The target is the ATP-dependent Clp protease adapter protein ClpS from Cyanobacterium.

Target sequence: MSTQVINKPDTKSNTKRRHDPGYKVLLHNDSYNTMEYVVQVLMETVSLSEPQAVSVMMETHQTGVGLVTTCALEHAEFYCESLKSRGLTSTIEPAE

Starting minibinder: EMSREDFDEFLSLMQSMMEKYKERGKEGLDDEDFRRFERLVERQDDDTREFMEKVFEYMMKKFS

The two are predicted to dock like this:
């Protein structure tokens, strides 16, 4: 009688990671870029709508950090690099 | 720094004005929105007012 915890033949559920909780793309506050530029870059590089980009810009100013989007690692890396190449300060972190 | 409640109201107001403008242009914007903005600004310190006024100016430029 084995414990249910280590039921090896039933570990097929571990492949159901449902995973990829994704990665958060974060924008950090800076004193260099205008609000107009931040909104423009967010719309151009991440395809945010203008209301979404304004929301991210405002939250970033208010709290120091705004959530740009959550997506798969490769897209998050691309967005982060693109934001940085346009002069913004961005990082990614796991969604969990 | 704004209270979270005031920030949420400010954000909601800006989003509402953007939506109204998209639907009806300048005619969609009404005096009550501007009064809400004025009341919200009056409650804030100088640095917060400056930020809010810059956001508002950005929006008005997009509307013109």
């Amino acid at each position: 009688m084995s414990t249910q915890v280590i039921n090896k033949p039933d570990t097929k559920s571990n492949t159901k990671r449902r995973h990829d909780p994704g990665y958060k793309v974060l924008l950090h506050n800076d004193s260099y870029n205008t609000m107009e530029y931040v909104v423009q870059v967010l719309m151009e590089t991440v395809s945010l709508s203008e209301p979404q980009a304004v929301s991210v810009m405002m939250e970033t100013h208010q709290t120091g950090v705004g959530l740009v989007t959550t997506c798969a690692l490769e897209h998050a890396e691309f967005y982060c690099e693109s934001l940085k190449s346009r002069g913004l300060t961005s990082t990614i972190e796991p969604a969990e | 720094e704004m209270s979270r409640e005031d920030f949420d109201e400010f954000l909601s107001l800006m989003q509402s004005m953007m939506e109204k403008y998209k639907e009806r242009g300048k005619e969609g914007l009404d005096d009550e929105d501007f009064r809400r903005f004025e009341r919200l600004v009056e409650r804030q310190d100088d640095d917060t007012r400056e930020f809010m006024e810059k956001v508002f100016e950005y929006m008005m430029k997009k509307f013109s």

All structures and changes in binding described here are predicted by computation, and none has been measured.

How does the starting design fare with F7N, L11F and F51Y together?

Result: The mutant ranks far lower. In the starting binder, Phe7, Leu11 and Phe51 all lie against the target's Met58, with Phe51 also meeting target Met57 and His61. The mutant has no reliable modelled position on ClpS. Disturbing this nonpolar cluster is a plausible cause, though the changes cannot be judged separately. The start remains the working design.

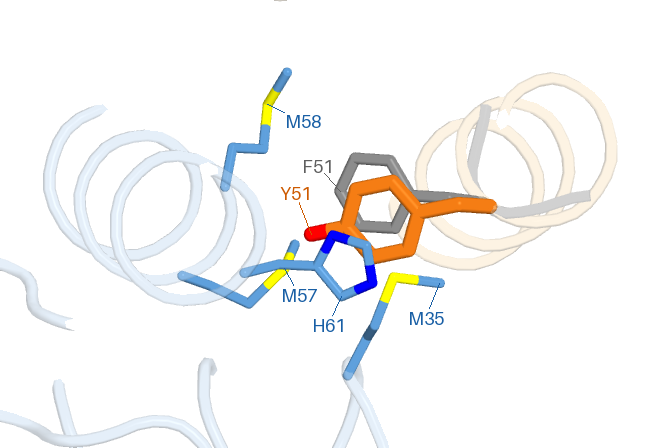
F51Y is overlaid on the earlier pose near target Met35, Met57, Met58 and His61, with the old side chain gray, the new one orange and the target's residues blue. Here and below, any dashes link polar atoms that lie close in one sampled model; the discussion ignores those that don't recur across predictions.

What happens with F7V and F10L in the binder's first helix, plus K61Q in its third?

Result: Predicted binding is greatly reduced, and the changes are dropped. Both binder phenylalanines rest on target Met58, whereas binder Lys61 has no lasting contact. The mutant cannot be placed with confidence. Valine and leucine are still hydrophobic, so size or shape may matter at one or both positions.

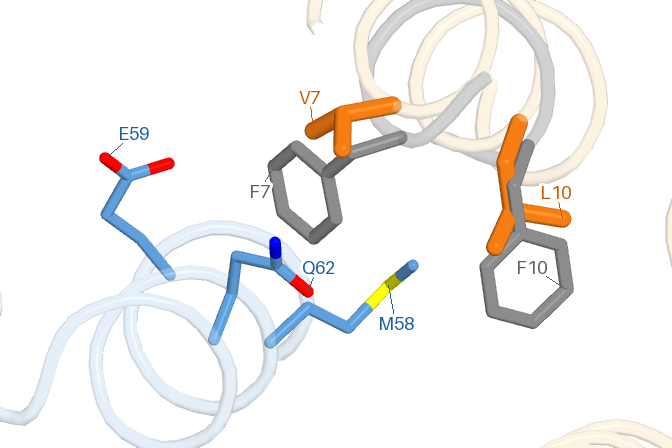
F7V and F10L are superimposed on the earlier pose, beside target Met58, Glu59 and Gln62.

What comes of pairing M2T, in the binder's opening loop, with V55I in helix 3?

Result: This is expected to be a much weaker binder and is set aside. Binder Met2 makes a backbone hydrogen bond to target Gln62, and binder Val55 sits against target Met35 and Met58. Isoleucine's extra carbon might crowd those methionines, but with two changes and no dependable pose, that is a guess.

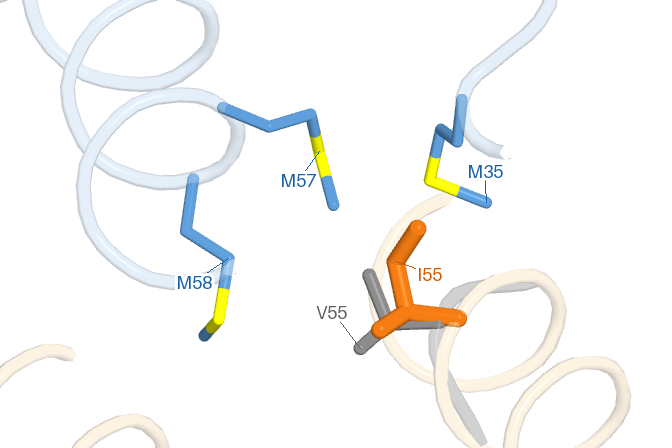
V55I is laid onto the earlier pose with target Met35, Met57 and Met58.

What does F51T do alone?

Result: It ranks far lower, so the binder keeps Phe51. From helix 3, that ring covers target Met57, Met58 and His61. With threonine there, no convincing complex emerges. The loss belongs to this one position, probably because a short, polar side chain cannot cover the same surface.

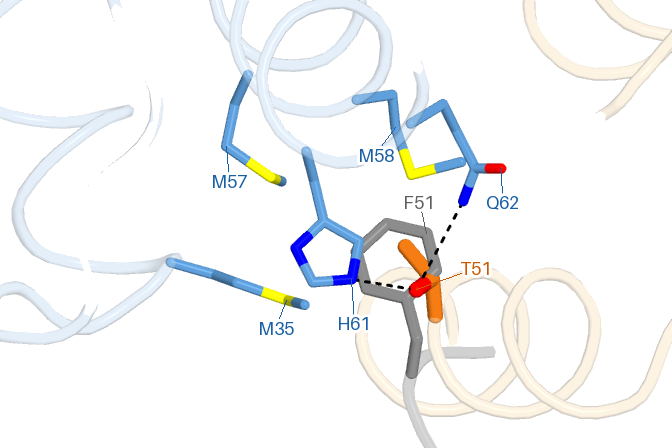
F51T is shown with target Met35, Met57, Met58, His61 and Gln62.

How does K20R, in helix 1, affect the binder?

Result: Predicted binding is improved, and this mutant becomes the working design. Neither lysine nor arginine holds a steady contact with ClpS here, and both are positively charged. The contacts do not explain the gain.

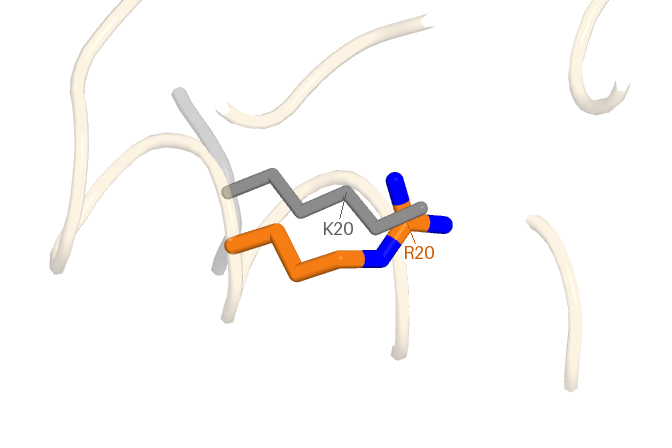
K20R is shown with no target residue near enough to draw.

What follows from combining F7L, M18K and K62F?

Result: The mutant ranks far below the working design and is not kept. Beforehand, binder Phe7 lies on target Met58, Glu59 and Gln62, binder Met18 on target Pro51 and Val54, and binder Lys62 against target Glu50. Afterward, the pose is uncertain. Losing a ring, putting charge on a nonpolar patch and removing a positive charge beside a glutamate could each contribute.

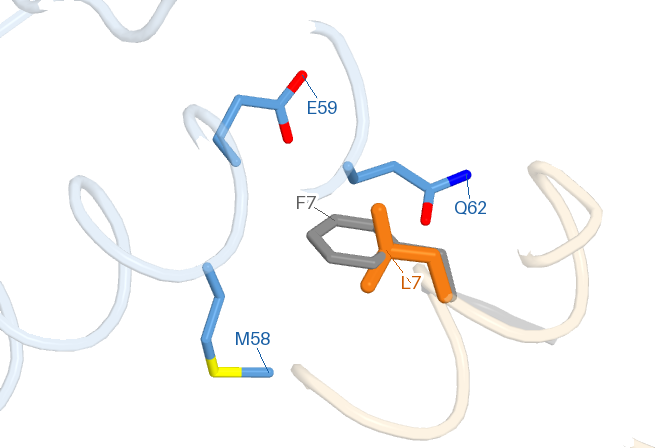
F7L is overlaid on the earlier pose next to target Met58, Glu59 and Gln62.

Where does a mutant with M2R and F7S stand?

Result: Predicted binding is sharply reduced, and the working design stays as it is. Without a trustworthy pose, the fate of the backbone hydrogen bond from binder position 2 to target Gln62 is unknown. Serine offers little to replace the broad surface of binder Phe7, although the arginine may share responsibility.

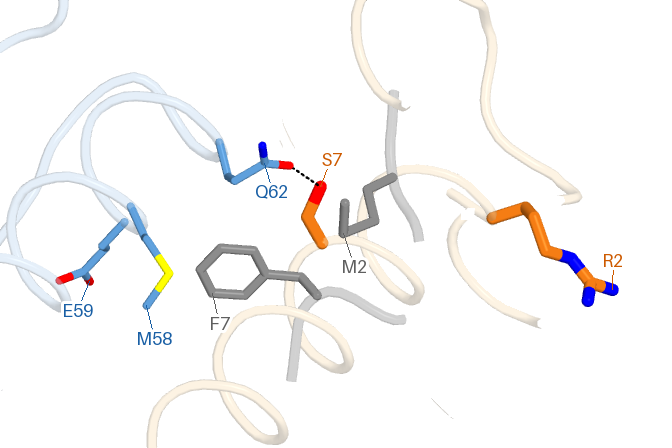
F7S and M2R appear with target Met58, Glu59 and Gln62.

What is the effect of S3G in the opening loop with L11R in helix 1?

Result: The mutant is expected to be a far weaker binder, and neither change is retained. Binder Leu11 touches target Ser55 and Met58. Arginine loses the first contact, keeps the second and adds a salt bridge to target Glu59. Elsewhere, binder Tyr58 trades target Met35 for Val54, while binder Lys54 picks up that methionine. Binder position 3 has no stable contact in either design. Arginine's bulky tip or glycine's flexibility may be costly, but the contacts do not settle which.

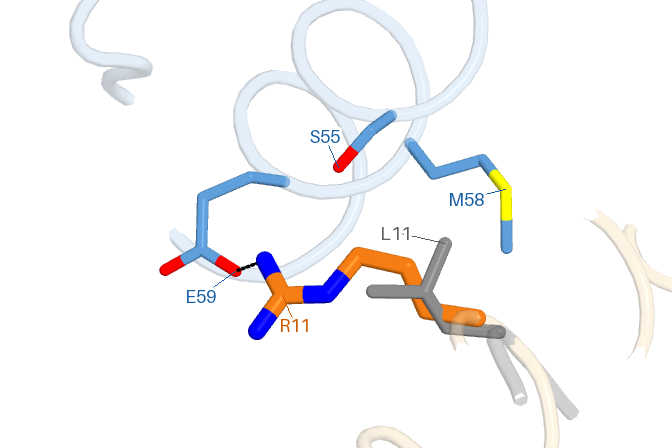
L11R is drawn beside target Ser55, Met58 and Glu59.

How does the binder respond to F7K by itself?

Result: It ranks far lower, so the binder's Phe7 stays. The ring spans target Met58, Glu59 and Gln62, whereas the lysine mutant finds no well-defined placement. Although lysine could in principle pair with the glutamate, this site appears to favor a broad nonpolar face, which can rest on methionine and on the carbon portions of polar side chains.

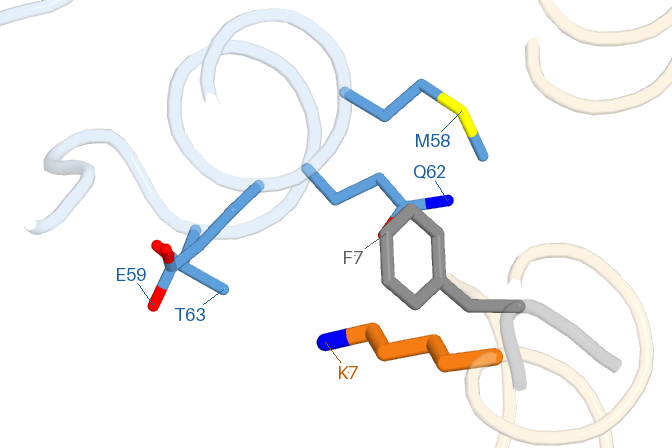
F7K is shown among target Met58, Glu59, Gln62 and Thr63.

What do M2N, F7H and L11V do together?

Result: Predicted binding is much reduced, and the mutant is discarded. The original residues engage the target helix at Ser55, Met58, Glu59 and Gln62, but their replacements cannot be located reliably. Histidine is a smaller, more polar ring than phenylalanine, and valine is shorter than leucine, so poorer coverage of target Met58 is one possible cause.

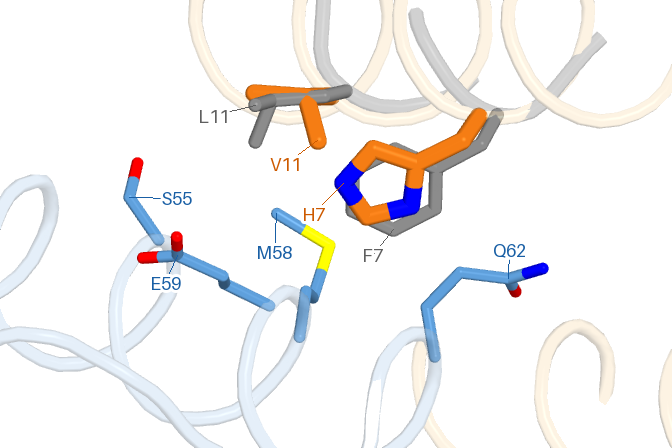
F7H and L11V appear alongside target Ser55, Met58, Glu59 and Gln62.

What if F7N and L11F are combined with K54L?

Result: This mutant ranks far lower and is not carried forward. It sits on ClpS in a different way. Binder position 7 leaves target Met58, Glu59 and Gln62, its asparagine instead touching target Thr34 and hydrogen bonding to the backbone of Met35. Binder position 11 moves from target Ser55 and Met58 to Met35 and His61. Binder position 54, which only grazes target Met35 as lysine, meets target Glu50 and Val54 as leucine. These new contacts apparently do not make up for the original arrangement.

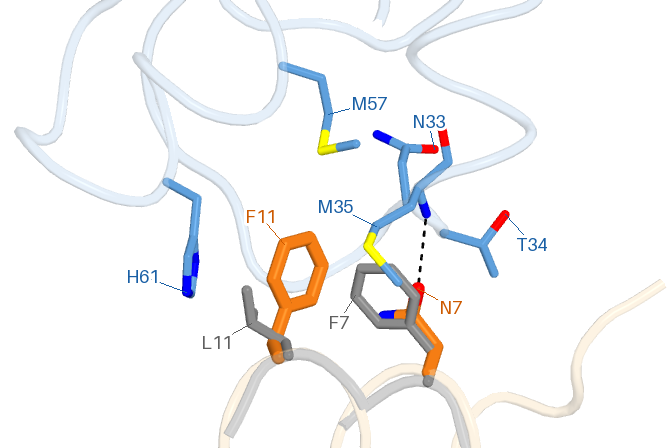
F7N and L11F are shown with the old binder laid onto the new pose, near target Asn33, Thr34, Met35, Met57 and His61.

How do Q15V in helix 1 and T48G in helix 3 play out?

Result: The mutant is expected to be a stronger binder, and both changes join K20R in the working design. Binder Gln15 rests on target Pro51 and hydrogen bonds to its backbone, while valine only brushes target Pro51 and Ser55. Binder position 48 has no persistent contact before or after. Binder Met18 gains target Glu50, and binder Lys54 takes over from Tyr58 in touching target Met35. A subtle resettling may outweigh the lost hydrogen bond, but neither change can be credited alone.

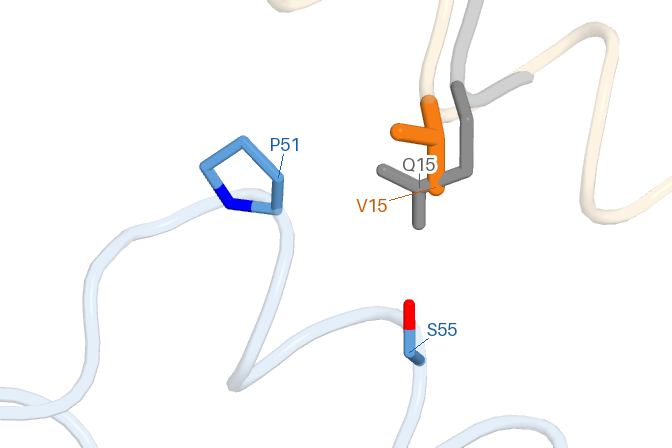
Q15V is drawn with target Pro51 and Ser55.

What happens when R4K, L11W and V15Q are made in helix 1?

Result: Predicted binding is greatly reduced, so none is adopted. In the working design, Arg4 forms a salt bridge with target Glu59, Leu11 fits against target Ser55 and Met58, and Val15 makes only glancing contact. The mutant yields no credible pose. Glutamine at position 15 is compatible with the earlier complexes, so suspicion falls more on tryptophan's bulk or on lysine's altered reach toward the glutamate.

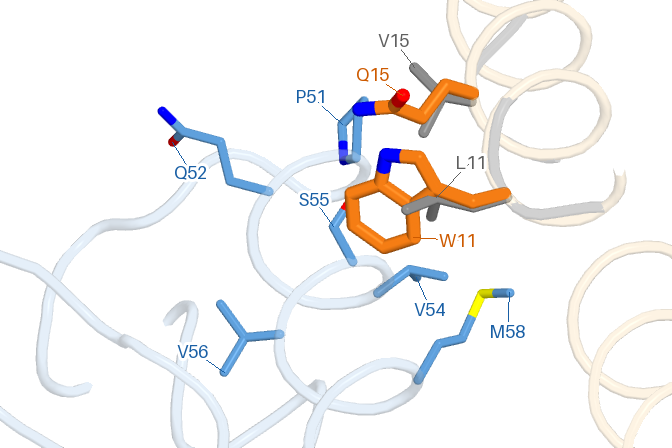
L11W and V15Q are superimposed on the earlier pose with target Pro51, Gln52, Val54, Ser55, Val56 and Met58.

How does the pair F7M and Y58L compare with the working design?

Result: It ranks far lower and is left behind. Binder Tyr58, in helix 3, leans on target Glu36 and hydrogen bonds to Glu50, a bond that leucine's side chain cannot make. Methionine keeps binder position 7 nonpolar but lacks the flat ring. The mutant's placement is unresolved, and either loss could matter.

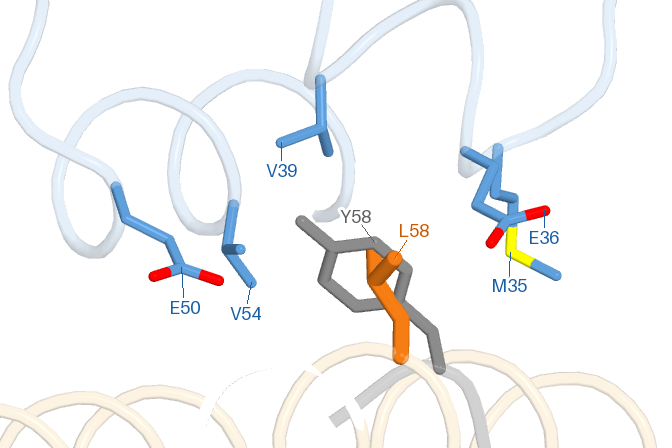
Y58L is shown with target Met35, Glu36, Val39, Glu50 and Val54.

What comes of L11K, K22Q and K62Q together?

Result: Predicted binding is improved, and all three enter the working design. Binder Lys11 preserves leucine's contacts with target Ser55 and Met58 and adds a salt bridge to Glu59. Its carbon chain presumably stands in for leucine while its charged tip reaches the acid. The earlier arginine mutant makes that bridge too but loses target Ser55, so the bridge alone does not ensure a gain.

Binder Gln22, unlike the lysine it replaces, settles against target Pro51, as does binder Glu19. Meanwhile, K62Q turns a salt bridge with target Glu50 into a faint touch, binder Met18 loses that same glutamate, and binder Lys54 loses target Met35. The improvement belongs to the combination.

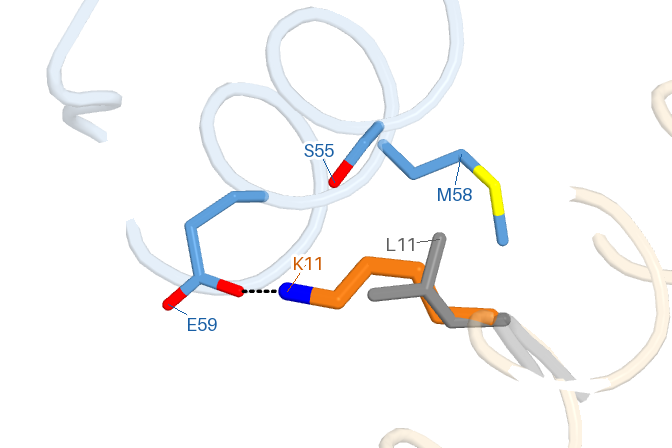
L11K appears next to target Ser55, Met58 and Glu59.

What is the effect of E1K and D30S in the binder's loops, with D47E in helix 3?

Result: Predicted binding is essentially unchanged, and the working design is kept. None of these positions engages ClpS consistently in either design, which may be why the changes in charge and length matter so little.

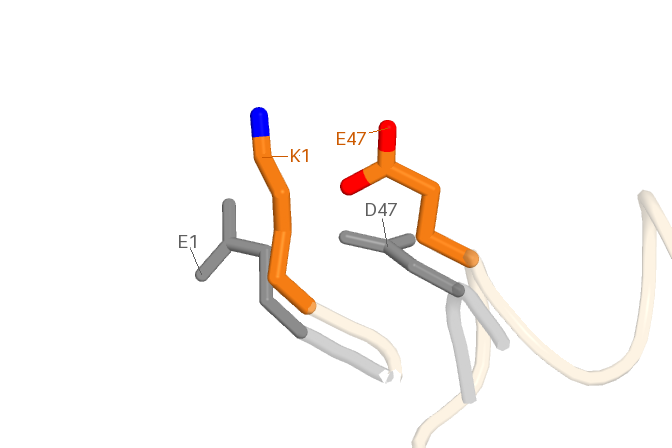
E1K and D47E are shown with no target residue close enough to include.

The best design overall carries L11K, Q15V, K20R, K22Q, T48G and K62Q. It ranks far higher than the start, and its interface is predicted with confidence.

Final sequence: EMSREDFDEFKSLMVSMMERYQERGKEGLDDEDFRRFERLVERQDDDGREFMEKVFEYMMKQFS

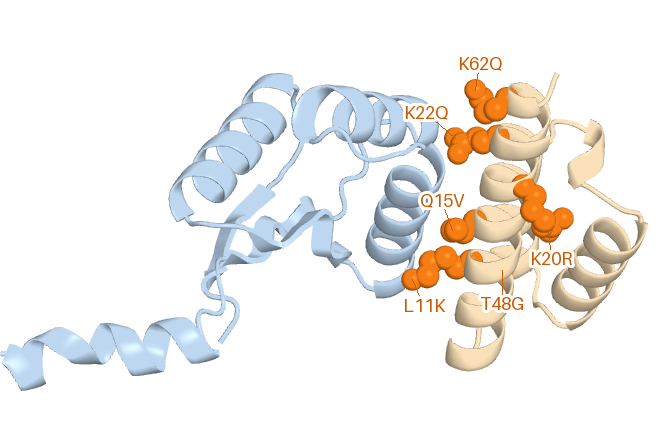
The whole final complex is shown with the target pale blue, the binder pale orange and the side chains that differ from the start as orange spheres.

The predictions favor a binder that surrounds the target's Met58 with nonpolar surface, here supplied by binder Phe7, Phe10, Met14, Phe51, Val55 and the carbon chain of Lys11. The firmest evidence is for phenylalanine at binder positions 7 and 51, where single changes sharply reduce predicted binding. Every mutant lacking Phe7 ranks far lower, even with a hydrophobic replacement, though most carry other changes too.

Around that core, the favored design offers positive side chains, Arg4 and Lys11, to target Glu59, and a backbone hydrogen bond from Met2 to target Gln62. Binder Met18, Glu19 and Gln22 cover target Pro51. Binder Tyr58 supplies a ring against target Met35, Glu36, Val39 and Val54, along with a hydrogen bond to Glu50.

The predictions argue against small or polar replacements for the central rings. Less certainly, because the changes come in groups, they also disfavor aromatic residues, valine or arginine at binder position 11, extra bulk at 55 and loss of the tyrosine at 58. The polar bonds from binder positions 15 and 62 can be given up in designs that rank higher, while the packing around target Met58 persists in every improved design.